The target is a protein from Actinomycetes with a MerR-type helix-turn-helix domain, a fold known for binding DNA. The site spans helical surfaces and an adjoining loop, mixing hydrophobic side chains, charged ones and exposed backbone.

Target sequence: MKSSTLSVGEVAERFGLATHVLRHWESVGLLKPARAGDRRRYDDNDVYRIAIILRAKEAGLSLDGIREMFQKPREREAILKEHKRELERRIAAAQASLAIVDCALGCEHDDFTQCAHFREAVARAG

The binder is a 123-residue nanobody, starting as: EVQLVESGGGVVQPGRSLRLSCAASGFYFGFLDMHWVRQAPGKGLEWIGNIGFGRPPNYNPSLKSLVTISRDDSTNTLYLQMNSLRAEDTAIYYCARRKNLFDEDLSPSNFYWGKGTLVTVSS

Predicted starting complex, target first:
């Protein structure tokens, strides 16, 4: 099988990234593409690692958290479990906020802050 | 090379439904938010909605009840389902992809565009 490589510009275009993003990820230890002279060459393993970084960022992990998972495999499960708990906290907070908004939308008073339903919803969110 | 090719346009009667497709190539489709935009004759661009990786679609509130956006990452295809079409839905429909994910400038020059597909709603 012939191994093919891509330039920084080609990888950037295929992922919708600015080239300086890829260089920054290299500088912080997330990527280490091969060099052909002064030029970076990205192989299939590099492309796969970029895809992982993007999925982890979409899930809300920091670049530092992603780097730790790559560098410290034994700590990966603990890092992911803590992140899962943080996401669960955010979901609960958003649901409480939605309940307040729904109550305000359902109030028939001119001033919804006087509505008994709204006051109860605010008390439950706190 | 990024390429976007819309299809499925044509002449339809009011009240009918139509599904548009956008074939994408030259990029890793599953990692990019994809957009539908339309331009009625003599009007500016009107954003219809987008769909990203792992997220439900977002829609222009004025069109939300009339349209559904979906994607098939196995075939690199974006879809726009339109129901209960009206004469005012006559437009050129474009699919679009942002050039850079992290650039907040939403001007048309920061997108790759397809050539568009014409939908004409007339009796």
């Amino acid at each position: 099988m012939k191994s093919s490589t891509l330039s920084v510009g080609e990888v950037a275009e295929r992922f919708g990234l600015a080239t300086h993003v890829l260089r920054h990820w290299e500088s912080v230890g997330l990527l280490k593409p091969a060099r052909a002279g002064d030029r970076r060459r990205y192989d299939d393993n590099d492309v796969y690692r970029i895809a992982i970084i993007l999925r982890a960022k979409e899930a809300g992990l920091s670049l530092d958290g992603i780097r730790e998972m790559f560098q410290k495999p034994r700590e990966r499960e603990a890092i992911l479990k803590e992140h899962k708990r943080e996401l669960e906290r955010r979901i609960a907070a958003a649901q409480a906020s939605l309940a307040i908004v729904d109550c305000a939308l359902g109030c028939e008073h001119d001033d919804f802050t006087q509505c008994a339903h709204f006051r109860e919803a605010v008390a439950r969110a706190g | 090379e990024v390429q976007l090719v819309e299809s499925g346009g044509g002449v339809v009667q009011p009240g009918r439904s139509l599904r548009l497709s956008c074939a994408a190539s030259g990029f890793y489709f599953g990692f990019l938010d994809m957009h539908w935009v339309r331009q009625a004759p003599g009007k500016g661009l009107e954003w219809i909605g987008n769909i990203g990786f792992g997220r439900p679609p977002n829609y222009n509130p004025s069109l939300k009840s009339l349209v559904t956006i979906s994607r098939d990452d196995s075939t690199n295809t974006l879809y726009l389902q339109m129901n209960s079409l009206r004469a005012e839905d006559t437009a050129i429909y474009y699919c679009a992809r942002r050039k850079n994910l992290f650039d907040e400038d939403l001007s048309p020059s920061n997108f790759y565009w397809g050539k568009g597909t014409l939908v004409t709603v007339s009796s």

All structures and binding outcomes here are computed predictions, not measurements. Residues are numbered sequentially along each chain, not by an antibody scheme. Each mutant carries swaps in the nanobody's binding loops, CDR1 to CDR3, and is compared with the working design, the best so far.

Q: In CDR1, Y28 packs against target R14, F15 and V47 and shares a backbone hydrogen bond with R14. CDR3's R98 and E104 make no lasting contact. Would Y28F, R98G and E104D together improve predicted binding?

A: No, a large setback, with no reliable bound pose. Losing the tyrosine hydroxyl or loosening CDR3 with glycine could matter, but the effects can't be separated.

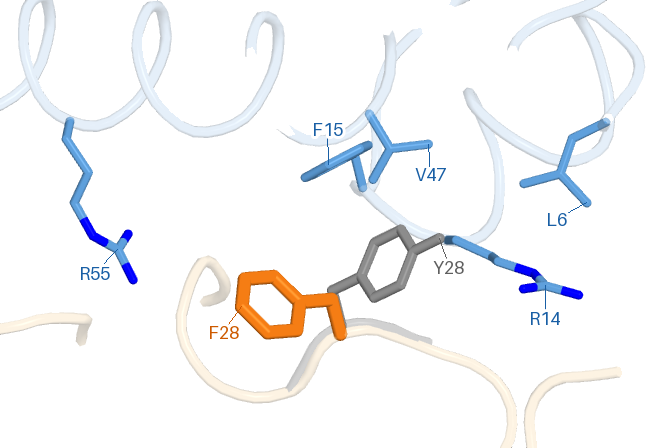
Y28F laid onto the earlier pose near target R14, F15 and V47, with the old side chain gray, the new one orange and target residues blue. The close-ups each come from a single predicted structure, whose polar contacts are dashed; the text goes by what most predictions agree on, which may be fewer bonds.

Q: F27 in CDR1 rests against target R14. Does F27W improve modelled binding?

A: No, it makes it far worse, and the nanobody can't be placed with confidence. Tryptophan is still aromatic, but its double ring may be too bulky here.

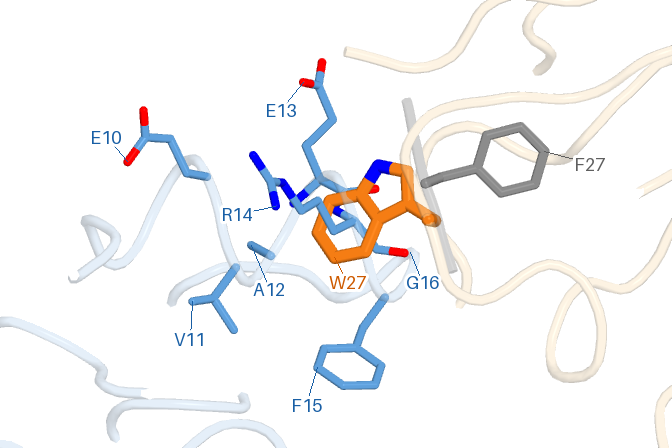
F27W laid onto the earlier pose near target E13, R14 and F15.

Q: G54 in CDR2 has no steady target partner. How does G54L affect the predicted bound state?

A: Its stability is about unaltered, so glycine stays. The leucine packs against target E58, while binder G30 loses its backbone hydrogen bond to target R55. Gain and loss may cancel.

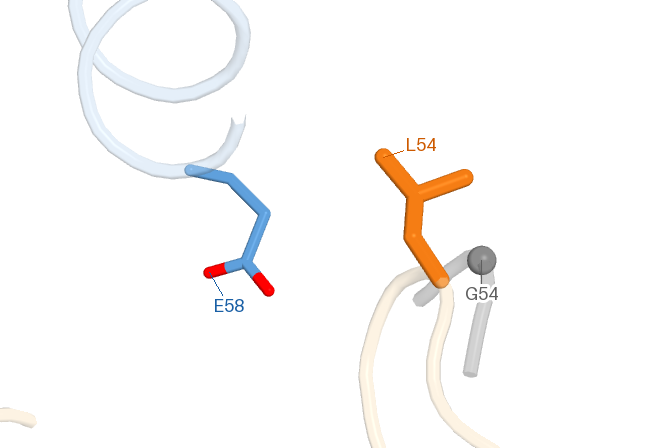
G54L beside target E58.

Q: CDR1's F31 nestles among target F15, A51, L54 and R55. Which is expected to bind more tightly, the F31D mutant or the working design?

A: The working design, by a wide margin. No convincing complex emerges for the mutant. Aspartate probably fails to fill this largely hydrophobic patch, and burying its charge would be costly.

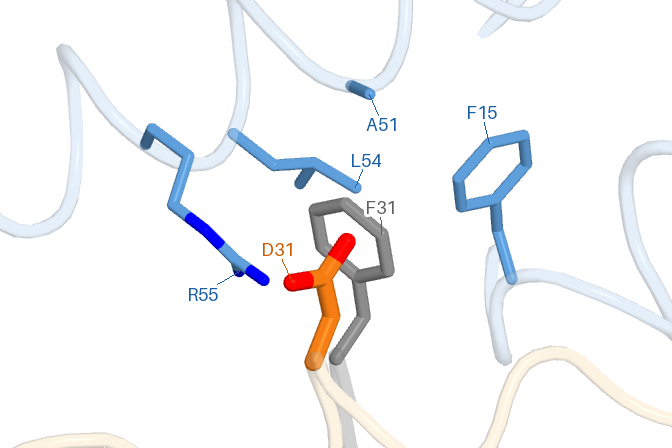
F31D laid onto the earlier pose among target F15, A51, L54 and R55.

Q: L101 in CDR3 hydrogen-bonds to target G16, backbone to backbone. Suppose L101I were introduced: what would happen to binding?

A: It is predicted to improve, and L101I joins the working design. Isoleucine keeps the bond and adds packing against target G16 and L17. Branching closer to the backbone likely puts its bulk within reach of this loop.

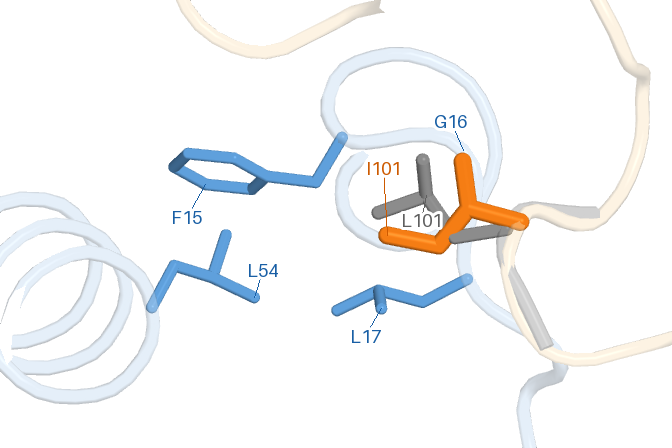
L101I beside target F15, G16, L17 and L54.

Q: In CDR1, F27 touches target R14, Y28 engages target R14, F15 and V47, and L32 leans on target F15. What's the predicted effect of F27I, Y28R and L32R?

A: Negative, and strongly so, leaving no trustworthy pose. The arginines bring positive charge to a hydrophobic surface near target R14, a plausible problem, though no single swap can be blamed.

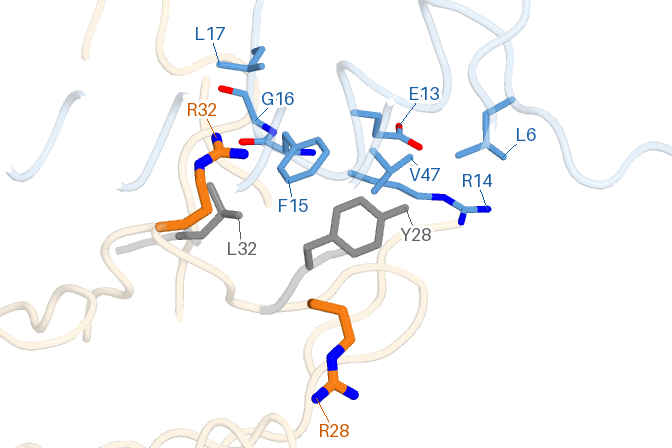
Y28R and L32R laid onto the earlier pose near target R14, F15 and V47.

Q: Binder L32 sits against target F15. Would trading the working design for the L32F mutant improve predicted binding?

A: No, a major setback, and the pose becomes uncertain. Phenylalanine is hydrophobic too, which suggests that size or shape matters at this spot.

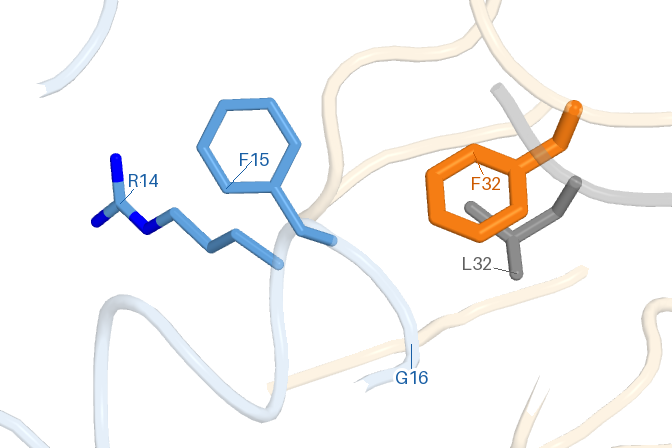
L32F near target R14, F15 and G16.

Q: G30 in CDR1 hydrogen-bonds to target R55 through its backbone. Does G30S improve computed binding?

A: Yes, and G30S is carried forward. Serine preserves the backbone bond and adds one from its side chain to the same arginine. A small hydroxyl seems well suited to this polar partner.

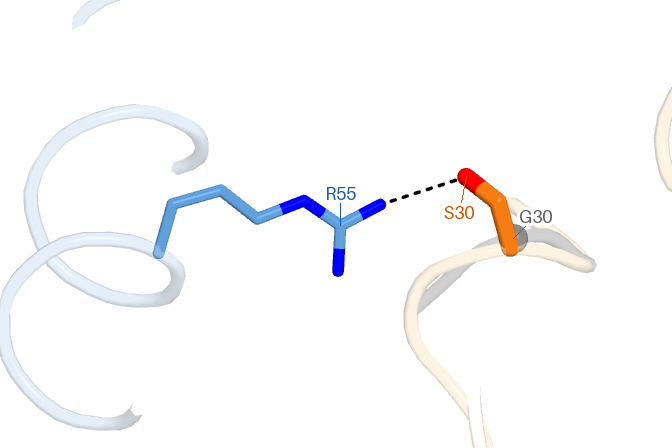
G30S beside target R55.

Q: With I101 and S30 in the binder, G54 still has no steady contact. How would you characterise the impact of G54L on the bound state now?

A: It is destabilised in the model. The leucine finds no lasting partner, and binder S30 loses its backbone bond to target R55. The swap appears to pay the same price as before without the compensating packing.

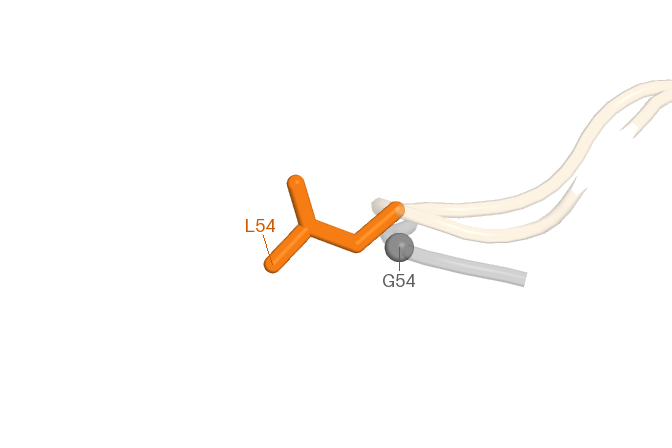
G54L, with no target residue close enough to draw.

Q: G26 in CDR1 grazes target R14, F53 in CDR2 lies against target R55, and R97 in CDR3 hydrogen-bonds to target E13's backbone. Which is predicted to bind more tightly, the working design or a mutant with G26P, F53Y and R97Y?

A: The working design, by far. The mutant has no dependable pose. Proline could distort CDR1, or tyrosine could miss the bond arginine made, but this mutant can't tell us which swap matters.

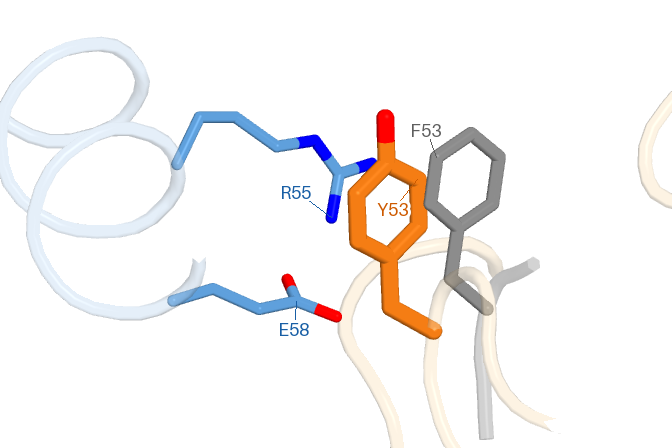
F53Y laid onto the earlier pose near target R55 and E58.

Q: Binder L32 contacts target F15. What's the effect of L32M on modelled binding?

A: Negative. Methionine packs against target G16 instead of F15, and binder S30 loses its backbone bond to target R55. The longer, unbranched chain may shift how CDR1 sits.

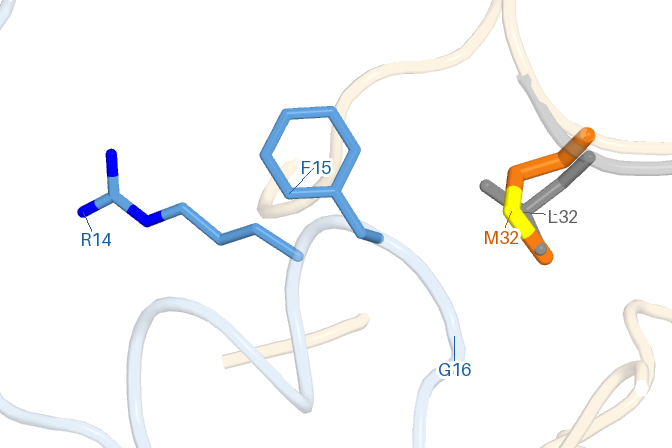
L32M near target R14, F15 and G16.

Q: Suppose L32Y replaced that same leucine next to target F15. What would happen to binding?

A: It is predicted to weaken sharply, with no credible placement on the target. Together with L32F, this suggests there is too little room for an aromatic ring.

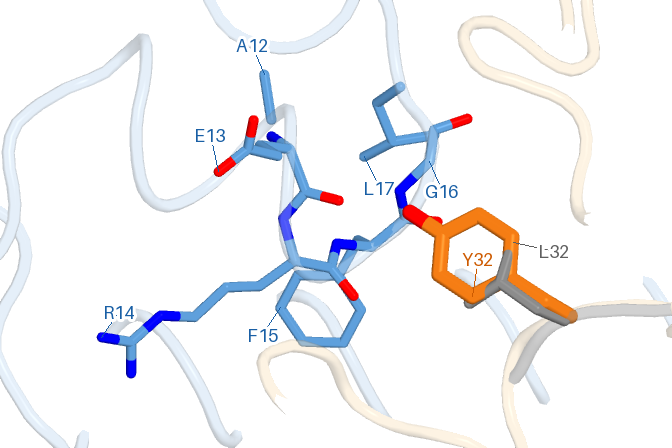
L32Y laid onto the earlier pose near target R14, F15 and G16.

Q: Binder R97 donates a hydrogen bond to target E13's backbone. Would adopting R97N improve predicted binding?

A: No, a large setback, without a reliable complex to inspect. Asparagine can donate hydrogen bonds, but it is probably too short to reach. It also removes a positive charge near the acidic E13.

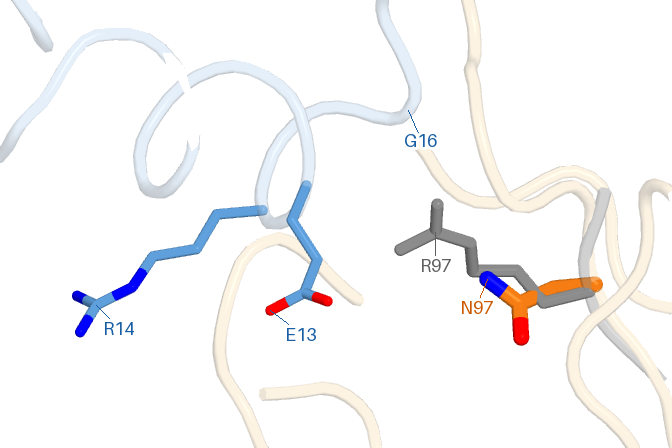
R97N laid onto the earlier pose near target E13, R14 and G16.

Q: Binder F53 rests on target R55, binder R97 bonds to target E13, and CDR3's K99 brushes target G16 and L17. Does combining F53D, R97Q and K99V improve modelled binding?

A: No, it makes it much worse, and the pose is unresolved. Losing R97 may be enough, given R97N, although the other swaps could contribute.

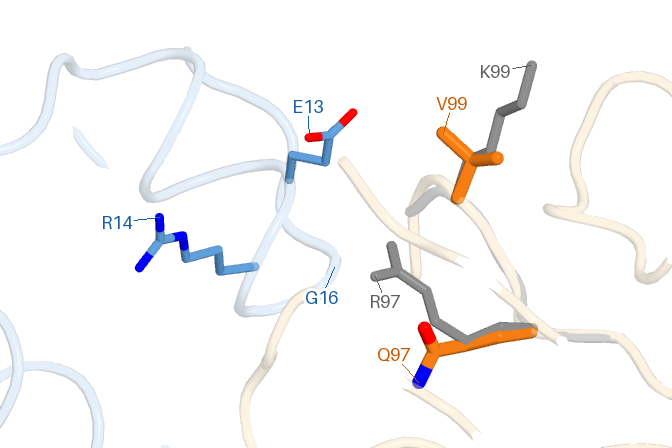
K99V and R97Q laid onto the earlier pose near target E13, R14 and G16.

Q: Binder F53 packs against target R55, while binder G54 and R98 have no steady partners. What impact do F53P, G54L and R98P have on the predicted bound state?

A: It is stabilised, and all three enter the working design. P53 only skims target R55 and E58, while the new L54 takes over packing against target R55. The binder's own R55 gains packing against target E58, and P98 makes no lasting contact. Proline may reshape CDR2 so that leucine, unhelpful alone, becomes useful, but the credit belongs to the set.

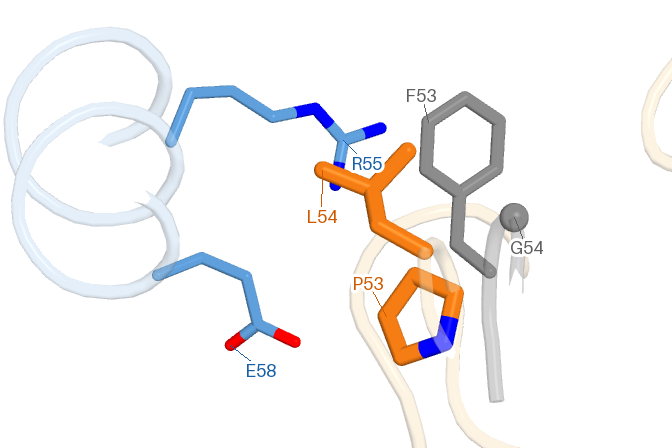
F53P and G54L beside target R55 and E58.

Q: L106 in CDR3 has no consistent contact with the target. Which is expected to bind more tightly, L106Y or the working design?

A: Neither; they look equivalent, and leucine stays. Tyrosine finds no steady partner either, which probably explains the indifference.

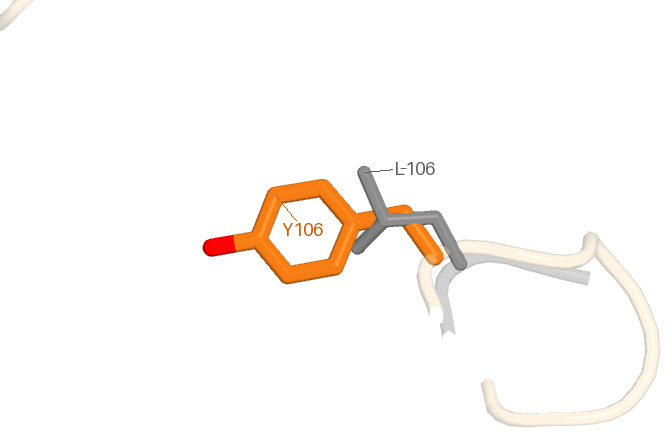
L106Y, with no target residue close enough to draw.

Q: Binder L32 still leans on target F15. What's the predicted effect of L32I?

A: Neutral, so leucine is retained. Isoleucine keeps the packing against F15. Unlike methionine or the aromatics, it is both branched and leucine-sized, which seems to be what fits.

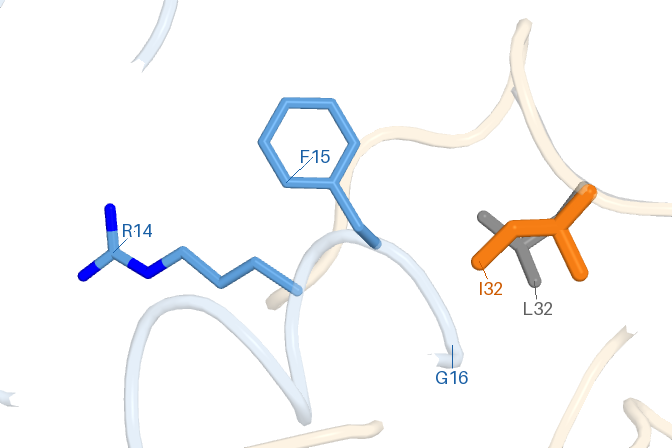
L32I near target R14, F15 and G16.

Q: Binder S30 hydrogen-bonds to target R55 through its backbone, binder R97 bonds to target E13, and binder K99 lightly touches target G16 and L17. Suppose S30M, R97G and K99Y were introduced: what would happen to binding?

A: It is expected to weaken greatly, and no clear pose emerges. Glycine can't replace arginine's side-chain bond, and the two bulky newcomers may crowd the interface. Their separate contributions are unknown.

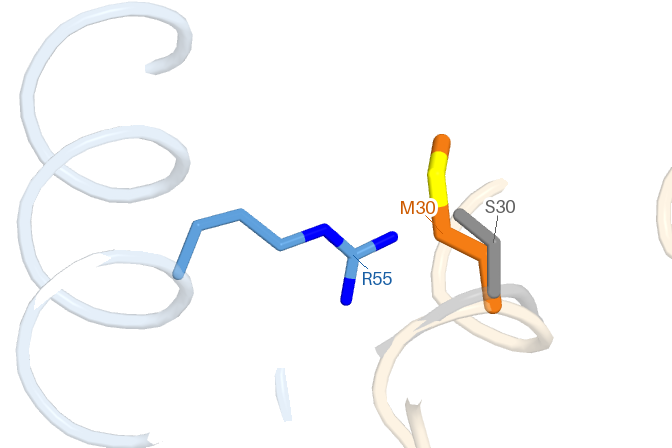
S30M laid onto the earlier pose beside target R55.

The best design overall carries G30S, F53P, G54L, R98P and L101I. It is predicted to bind far better than the start, with moderate confidence in the modelled interface.

Its sequence: EVQLVESGGGVVQPGRSLRLSCAASGFYFSFLDMHWVRQAPGKGLEWIGNIGPLRPPNYNPSLKSLVTISRDDSTNTLYLQMNSLRAEDTAIYYCARPKNIFDEDLSPSNFYWGKGTLVTVSS

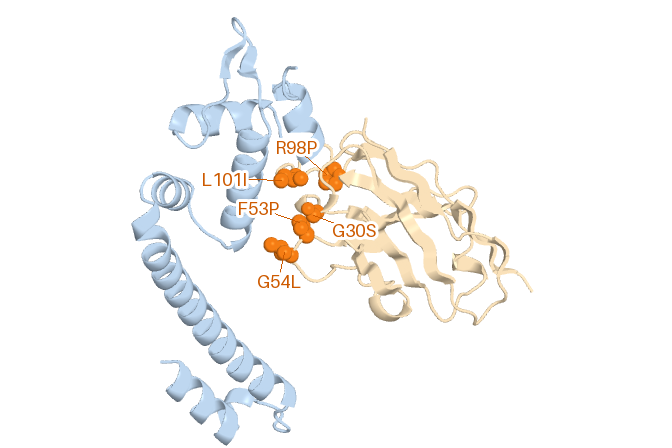
The whole final complex, with the target pale blue, the binder pale orange and side chains that differ from the start as orange spheres.

So what does this target want? The predictions favor a hydrophobic CDR1 fitted around target R14 and F15. Binder F27 and Y28 lie against R14, with Y28 also bonding to its backbone, while binder F31 covers target F15, A51, L54 and R55. Binder position 32 suits leucine or isoleucine. Serine is favored over glycine at 30, though only its backbone bond to target R55 persists in the final model.

In CDR3, they favor arginine's long reach at 97 toward target E13, which binder V2 and Y112 also contact. Isoleucine at 101 combines backbone bonding with packing on the target loop, and binder F102 lays a ring against target L17, V21 and K57. In CDR2, binder R55 forms a salt bridge with target E58, and leucine at 54 is favored only in the company of prolines at 53 and 98.

The predictions argue against tryptophan at 27, aspartate at 31, aromatics or methionine at 32, and shortening the side chain at 97. They also favor judging each swap in context, since the same leucine at 54 appears in a neutral mutant, a worse one and a better one.